# Side-chain changes in a nanobody against a DUF2147 domain-containing protein

Target, a DUF2147 domain-containing protein from Hyphomicrobiales: MHRLAIFAVIAAFIMQATPSWAAGRDPWVGEYGINCPKAQCRIEITHTRGKNYHLRFVAADRMNAAKVLCKADIPMVRGRLEFTPSEQYDDGLSGSYKSDPLVWAIRTVVDGSIQFFVNNTKCGRFNMMGEYAPIGD

Starting nanobody, numbered sequentially rather than by an antibody scheme: QVKLQESGGGLVQPGGSLRLSCASSVPLSRFASMGWYRQAPGKQRELVAGILYSGSTSYADSVKGRFTISRDDAKNTVFLQMNSLTTEDTAVYYCNAVLVRGGIPIQYWGQGTQVTVSS

The predicted pose of the binder on its target:
Amino acid sequence: MHRLAIFAVIAAFIMQATPSWAAGRDPWVGEYGINCPKAQCRIEITHTRGKNYHLRFVAADRMNAAKVLCKADIPMVRGRLEFTPSEQYDDGLSGSYKSDPLVWAIRTVVDGSIQFFVNNTKCGRFNMMGEYAPIGD
Amino acid sequence: QVKLQESGGGLVQPGGSLRLSCASSVPLSRFASMGWYRQAPGKQRELVAGILYSGSTSYADSVKGRFTISRDDAKNTVFLQMNSLTTEDTAVYYCNAVLVRGGIPIQYWGQGTQVTVSS
Repeated sequence: MHRLAIFAVIAAFIMQATPSWAAGRDPWVGEYGINCPKAQCRIEITHTRGKNYHLRFVAADRMNAAKVLCKADIPMVRGRLEFTPSEQYDDGLSGSYKSDPLVWAIRTVVDGSIQFFVNNTKCGRFNMMGEYAPIGD
Repeated sequence: QVKLQESGGGLVQPGGSLRLSCASSVPLSRFASMGWYRQAPGKQRELVAGILYSGSTSYADSVKGRFTISRDDAKNTVFLQMNSLTTEDTAVYYCNAVLVRGGIPIQYWGQGTQVTVSS
């Protein structure tokens, strides 16, 4: 019956239209690590809705990742970053944290590292700013 | 070589005013942001006011309505106008500038200028 063939064609078309972009990973979402003094430090980036993301900084005990020493939660917005006319990025995250009104992240194309900027606002004793490498693949 | 030099600090009575200046050895247009930070004895350094390349400004809650950050690109200078000062504003004030190149932030700091608010 032609209606069953039409439904099968529509279903196949819908599945074809969906898989490629749905299978693509969000390049921001994941965990990223950095060496920090007497601890292990990481950022965890999750997508919430639309252009809204969430960045969590965690400093944990060097020998026990479940023992959290400090945690900071920073809402971020994905979009274009314009630092100067000669230094612009089409895709970055921006936000604020406590007394620091300018927080941002840029993802490097070479290895997917995240350059995270928070100017001298700490989580406890931990400086959160730095270049974080992807954890895992 | 980028250098930042603060001036304008000093001793002032409560309720008084001071204007801090930060002269840059390079055009301010090179920086993504500039700002003023302060550090009182025994405390962490904190942001007081910031100004982006775009001209957008932001302030710590403790200084909103009393302090104003501004810039003069022709003079390569950033200012902090401080009004209605209290003893809790006593600190060393630092000028900061952030340059971003290739996605890497580079921070520059002045040496600081002392502001003392006391009777």

All structures and effects described here were computed, and none was measured by experiment.

1. According to the structural model, F31N/V100K/P105R greatly decreased binding, and no reliable complex emerged. In the starting design, binder Val100 had rested against target Phe83, Glu87 and Trp104, and binder Pro105 against target Trp104, Gln115 and Phe117. Binder Phe31 had only grazed the surface. Pressing positive charges onto this largely aromatic patch was probably costly, although no single change could be blamed.

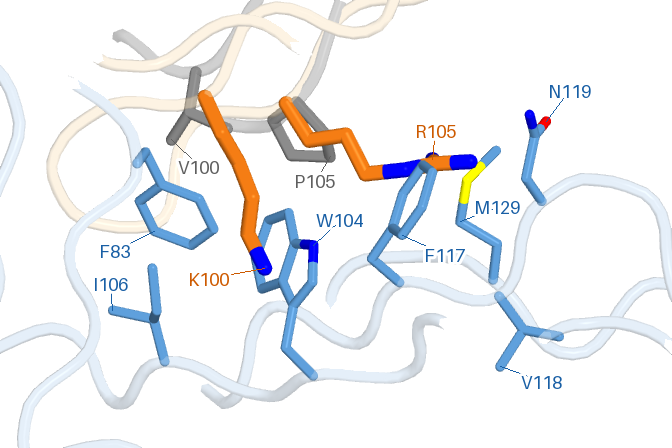
P105R and V100K laid onto the earlier pose near target Phe83, Trp104 and Phe117, with old side chains gray, new ones orange and target residues blue. These views use one predicted model apiece and draw its polar contacts as dashes; a bond that most other predictions lack is treated as absent in the text.

2. Here is what A32D/S58G/P105W did in the model: it lowered affinity sharply and left the pose uncertain. Binder Ala32 had lain against target Phe83, where a carboxylate would be poorly solvated, and glycine removed the side chain with which binder Ser58 met target Pro101. Whether tryptophan itself suited binder position 105 remained unresolved.

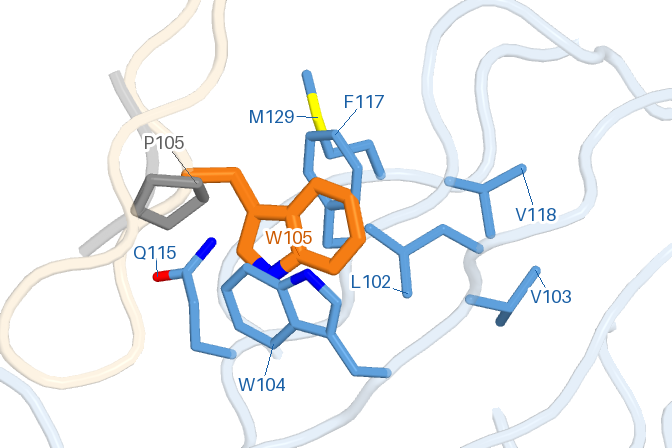
P105W laid onto the earlier pose near target Trp104, Gln115 and Phe117.

3. After A32F/P105Q, the binder showed a large predicted loss in affinity relative to the running best, again without a dependable pose. Phenylalanine may have been too bulky for the place binder Ala32 occupied beside target Phe83. Glutamine, meanwhile, offered a polar amide to the rings of target Trp104 and Phe117, which binder Pro105 had met with hydrocarbon.

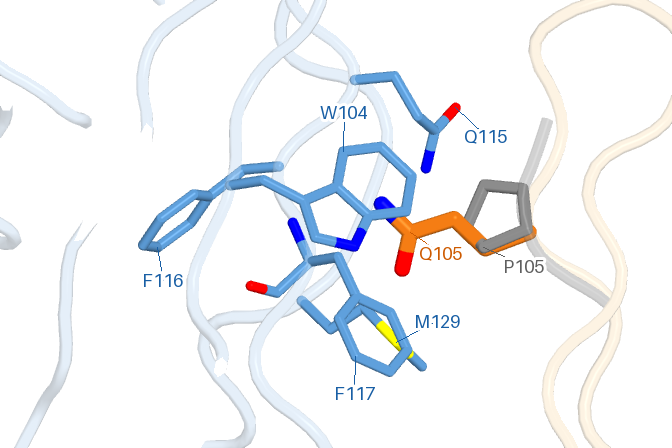
P105Q laid onto the earlier pose near target Trp104, Gln115 and Phe117.

4. It seemed from the prediction that the F31M/Y53I mutant bound far less strongly than the running best, and it could not be placed with confidence. Binder Phe31 had been marginal, whereas binder Tyr53 had lain on target Thr84 and Pro85. Aromatic rings stack well on proline, so losing the tyrosine was the likelier cause, though it was not tested alone.

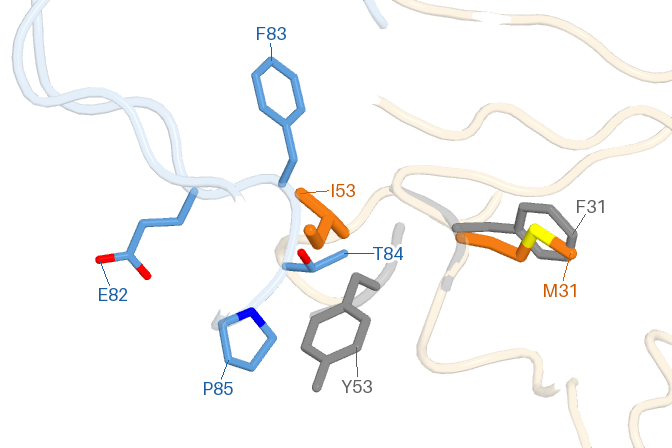
Y53I and F31M laid onto the earlier pose near target Phe83, Thr84 and Pro85.

5. For the binder in complex with the target, S29N/L52G/G103L was predicted to reduce affinity. Binder Leu103 kept the glycine's backbone hydrogen bond to target Tyr89 and added packing against target Tyr89, Trp104 and Ile106. However, binder Gly52 gave up the leucine's contact with target Leu102, and binder position 29 stayed peripheral. Some contacts formed elsewhere, but binder Asn96, Val98 and Val100 lost their hold on target Asn119, Phe117 and Glu87, respectively. The new packing apparently did not repay these losses.

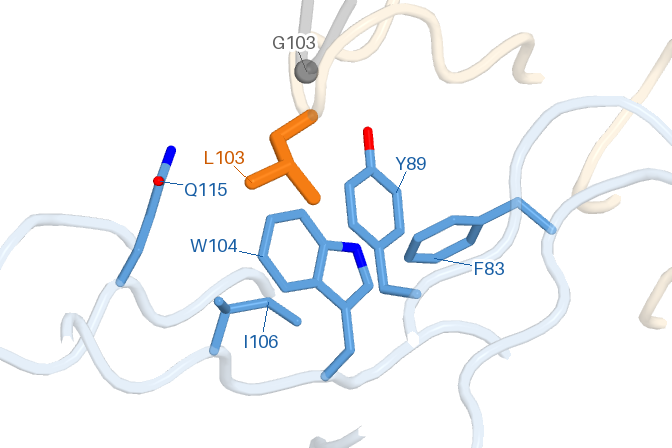
G103L near target Tyr89, Trp104 and Ile106, with the old binder laid onto the new pose.

6. One would expect the R30K/Y53E/V100I mutant, compared with the running best, to bind much more weakly; no trustworthy pose was found. Binder Arg30 had hardly reached target Thr84. More plausibly, the damage came from replacing the binder's Tyr53 ring on target Pro85 with a carboxylate, or from enlarging binder Val100 beside target Phe83 and Trp104.

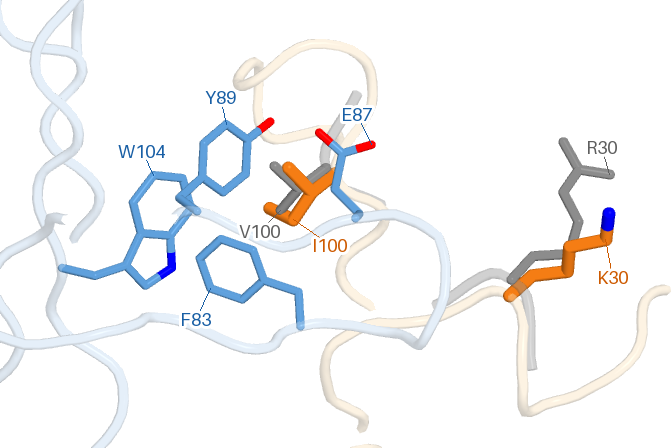
V100I and R30K, with target Phe83, Glu87, Tyr89 and Trp104.

7. According to the structural model, S33D/Y53I/Q107R decreased binding severely, leaving no credible complex. Binder Ser33 had touched target Leu102, a poor neighbor for a charge, and the Tyr53 ring was again removed from the binder. Binder Gln107 had packed against target Phe117 and hydrogen-bonded to target Asn119, but arginine could not be judged in this company. The starting design remained the running best.

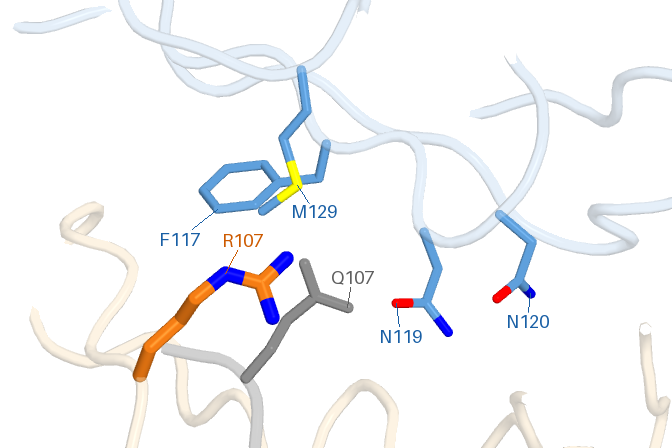
Q107R with target Phe117, Asn119, Asn120 and Met129.

8. Here is what G102R/I104K did: it raised predicted affinity. Binder Ile104 had only brushed target Gln115, whereas lysine formed a salt bridge with target Glu131. Binder Arg102 simply kept the glycine's backbone hydrogen bond to target Glu87. The new ion pair was the most evident explanation, although the changes were not separated. Both were carried forward.

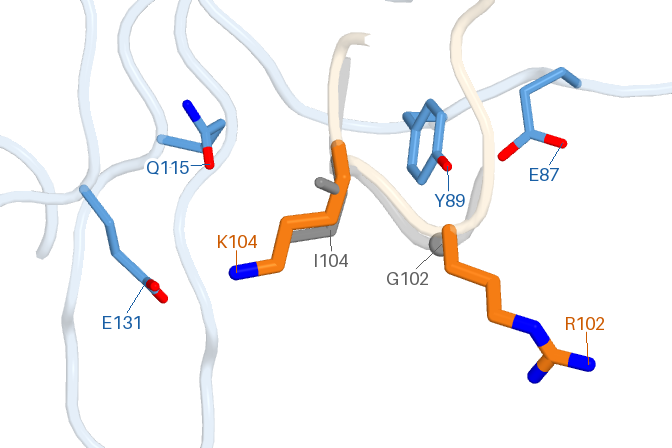
G102R and I104K with target Glu87, Tyr89, Gln115 and Glu131.

9. After Q107K, the binder showed a large computed gain in affinity over the running best. The glutamine had packed against target Phe117 and hydrogen-bonded to target Asn119. Lysine lay along target Phe117, Asn119 and Met129 and bonded to the backbone of Asn119. Its methylene chain presumably suited the nonpolar surface while its amino group reached a carbonyl. Elsewhere, binder Arg45 gained a hydrogen bond to target Asn120, binder Gly103 gained a backbone bond to target Glu87, and binder Leu47 settled against target Pro101. This mutant became the running best.

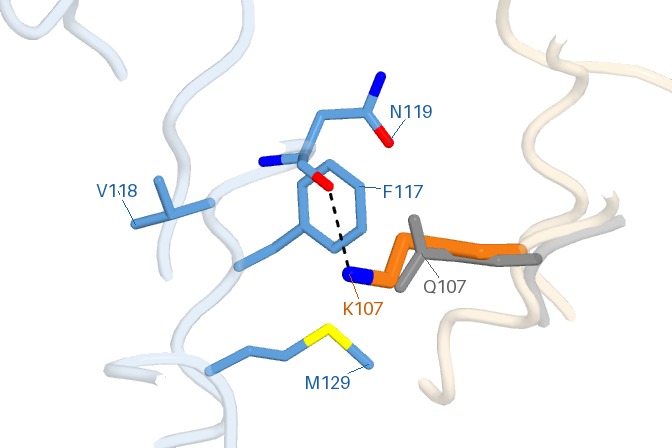
Q107K with target Phe117, Val118, Asn119 and Met129.

10. It seemed from the model that the R102G/K104L mutant bound less strongly than the running best. The backbone bond from binder position 102 to target Glu87 survived, but binder Leu104 lost the salt bridge to target Glu131 and scarcely met target Gln115. This supported the inference that position 104 of the binder benefited from charge more than from hydrophobic bulk.

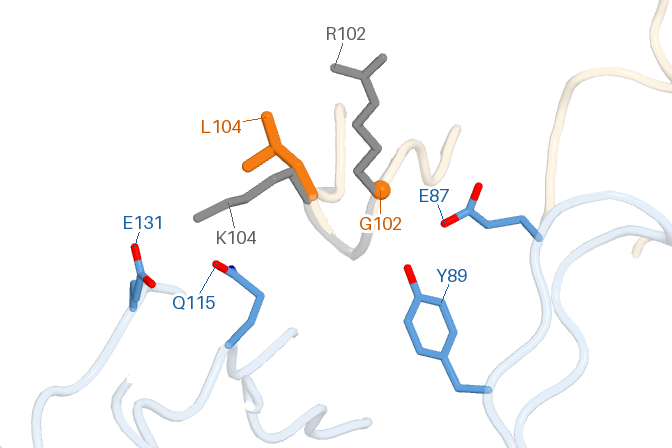
R102G and K104L with target Glu87, Tyr89, Gln115 and Glu131.

11. In the modelled complex, A32K/Y53H/V98L was strongly affinity-reducing, and the binder's placement became uncertain. Each change disturbed an existing contact: binder Ala32 with target Phe83, binder Tyr53 with target Thr84 and Pro85, and binder Val98 with target Phe117. Lysine and leucine may have crowded their sites, and histidine offered a smaller, more polar ring than tyrosine.

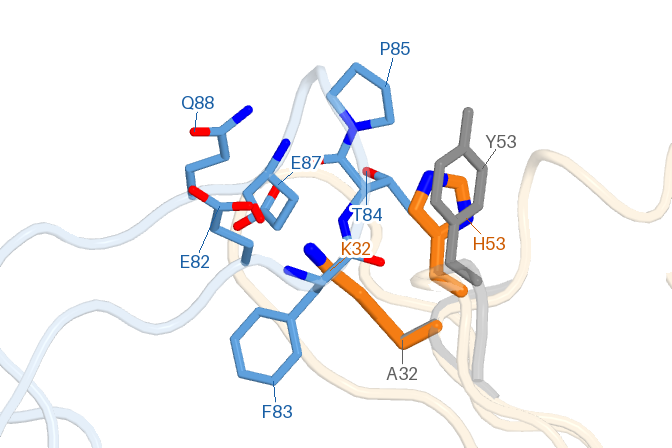
A32K and Y53H laid onto the earlier pose near target Phe83, Thr84, Pro85 and Glu87.

12. One would expect the R30D/R101K mutant, compared with the running best, to bind more tightly. Before and after, binder position 30 only skimmed target Thr84, and binder position 101 only skimmed target Glu87, so the contacts did not explain the gain. Both changes were kept.

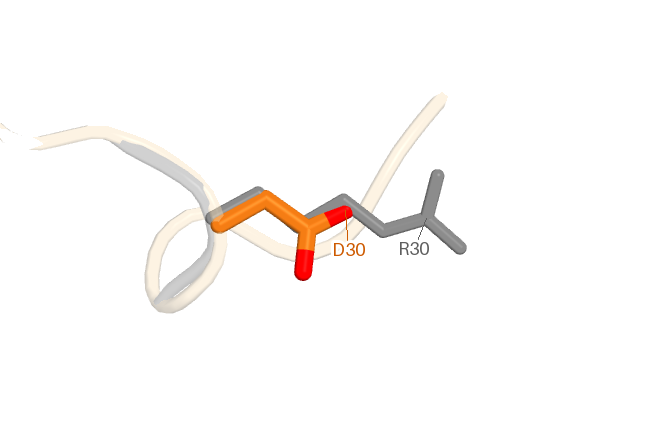
R30D, with no target residue close enough to be drawn.

13. According to the structural model, F31Y left binding essentially unaffected. Binder Phe31 had grazed target Thr84, and tyrosine did little more, grazing target Phe83 as well. Binder Leu52 picked up packing against target Leu102, without evident benefit. The added hydroxyl apparently found no useful partner, and phenylalanine was retained.

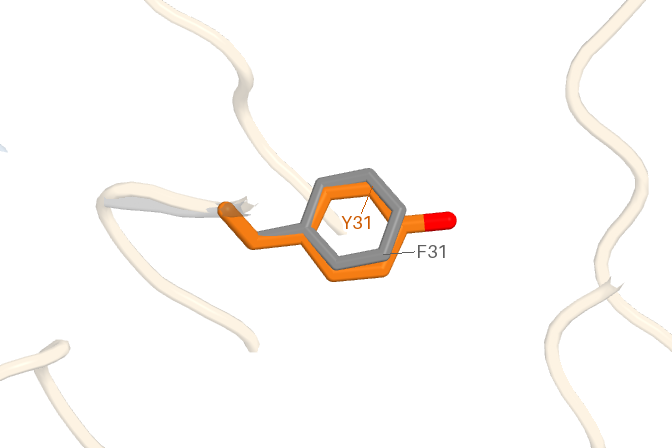
F31Y, with no target residue near enough to be shown.

14. Here is what G103D did: it lowered predicted affinity. Binder Asp103 preserved the backbone hydrogen bond to target Tyr89 and added packing against target Tyr89 and Ile106. Desolvating a carboxylate there may have cost more than the packing returned. Since the mutant with leucine here had also fared worse, the loop may simply have favored the small size or backbone freedom of glycine, which stayed.

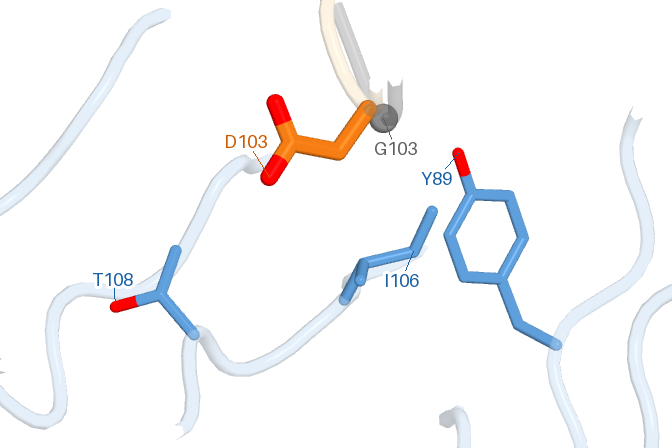
G103D with target Tyr89, Ile106 and Thr108.

15. After M34T/L99R/P105F, the binder showed a predicted gain in affinity over the running best. Binder positions 34 and 99 made no persistent target contact before or after. Binder Phe105 kept the proline's contacts with target Trp104, Gln115 and Phe117, gave up target Met129, and reached target Phe83 and Ile106. Binder Tyr37 also engaged target Asp100, and binder Ser33 met target Leu102, while binder Ser58 left target Pro101 and binder Val100 left target Trp104. A phenyl ring filling the aromatic patch was the likeliest source of the gain, though it was not isolated. The earlier tryptophan had come with other changes and in a different background, so it did not rule out a ring here. All three changes were carried forward.

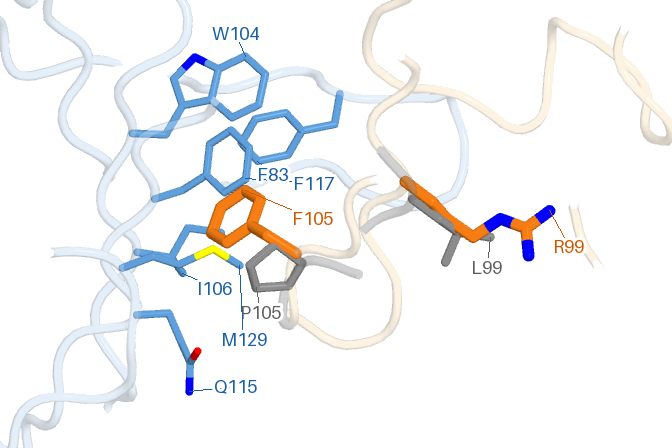
P105F and L99R, with target Phe83, Trp104, Ile106, Gln115 and Phe117.

16. It seemed from the prediction that the N96G mutant bound less strongly than the running best. Binder Asn96 had hydrogen-bonded to target Asn119, and glycine made no lasting contact. Binder Lys107 also lost a bond to the backbone of target Val118, suggesting that the asparagine helped organize neighboring polar contacts. Asparagine was retained.

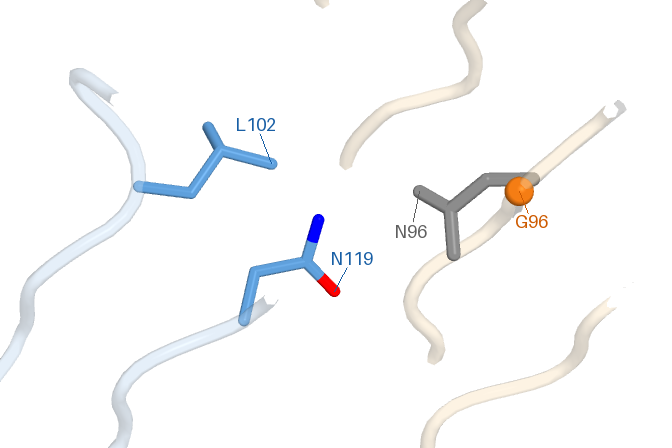
N96G with target Leu102 and Asn119.

The best design overall was mutant 15, which carried R30D/M34T/L99R/R101K/G102R/I104K/P105F/Q107K. It was predicted to bind far better than the starting design, with a confidently modelled interface.

Final sequence: QVKLQESGGGLVQPGGSLRLSCASSVPLSDFASTGWYRQAPGKQRELVAGILYSGSTSYADSVKGRFTISRDDAKNTVFLQMNSLTTEDTAVYYCNAVRVKRGKFIKYWGQGTQVTVSS

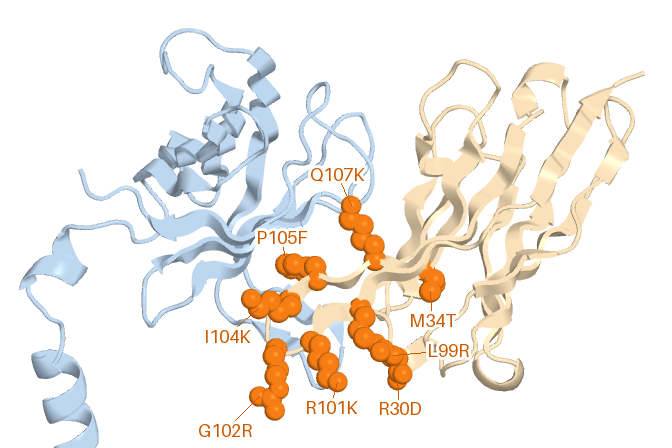
The whole final complex, with the target pale blue, the binder pale orange and the side chains that differ from the start as orange spheres.

The predictions favored a binder whose CDR3 covered the hydrophobic strand surface formed by target Phe83, Trp104, Ile106 and Phe117, with phenylalanine at binder position 105 and compact valines at 98 and 100. Around that patch they favored lysine at binder position 107, lying across target Phe117 and Met129 and bonding to the backbone of target Val118 and Asn119, and lysine at binder position 104, paired with target Glu131. Binder Arg102 and Gly103 held target Glu87 and Tyr89 through backbone bonds, while binder Asn96, Tyr37 and Arg45 supplied hydrogen bonds to target Asn119, Asp100 and Asn120. Binder Ala32 on target Phe83 and binder Tyr53 on target Pro85 appeared best left alone, although they were only ever changed in combination.

The predictions disfavored removing the binder's Asn96 amide or adding a side chain at its position 103. Less certainly, they disfavored losing the charge at binder position 104, enlarging the binder's Ala32 or Val100, replacing its Tyr53, and placing unpaired charges against the target's nonpolar surface.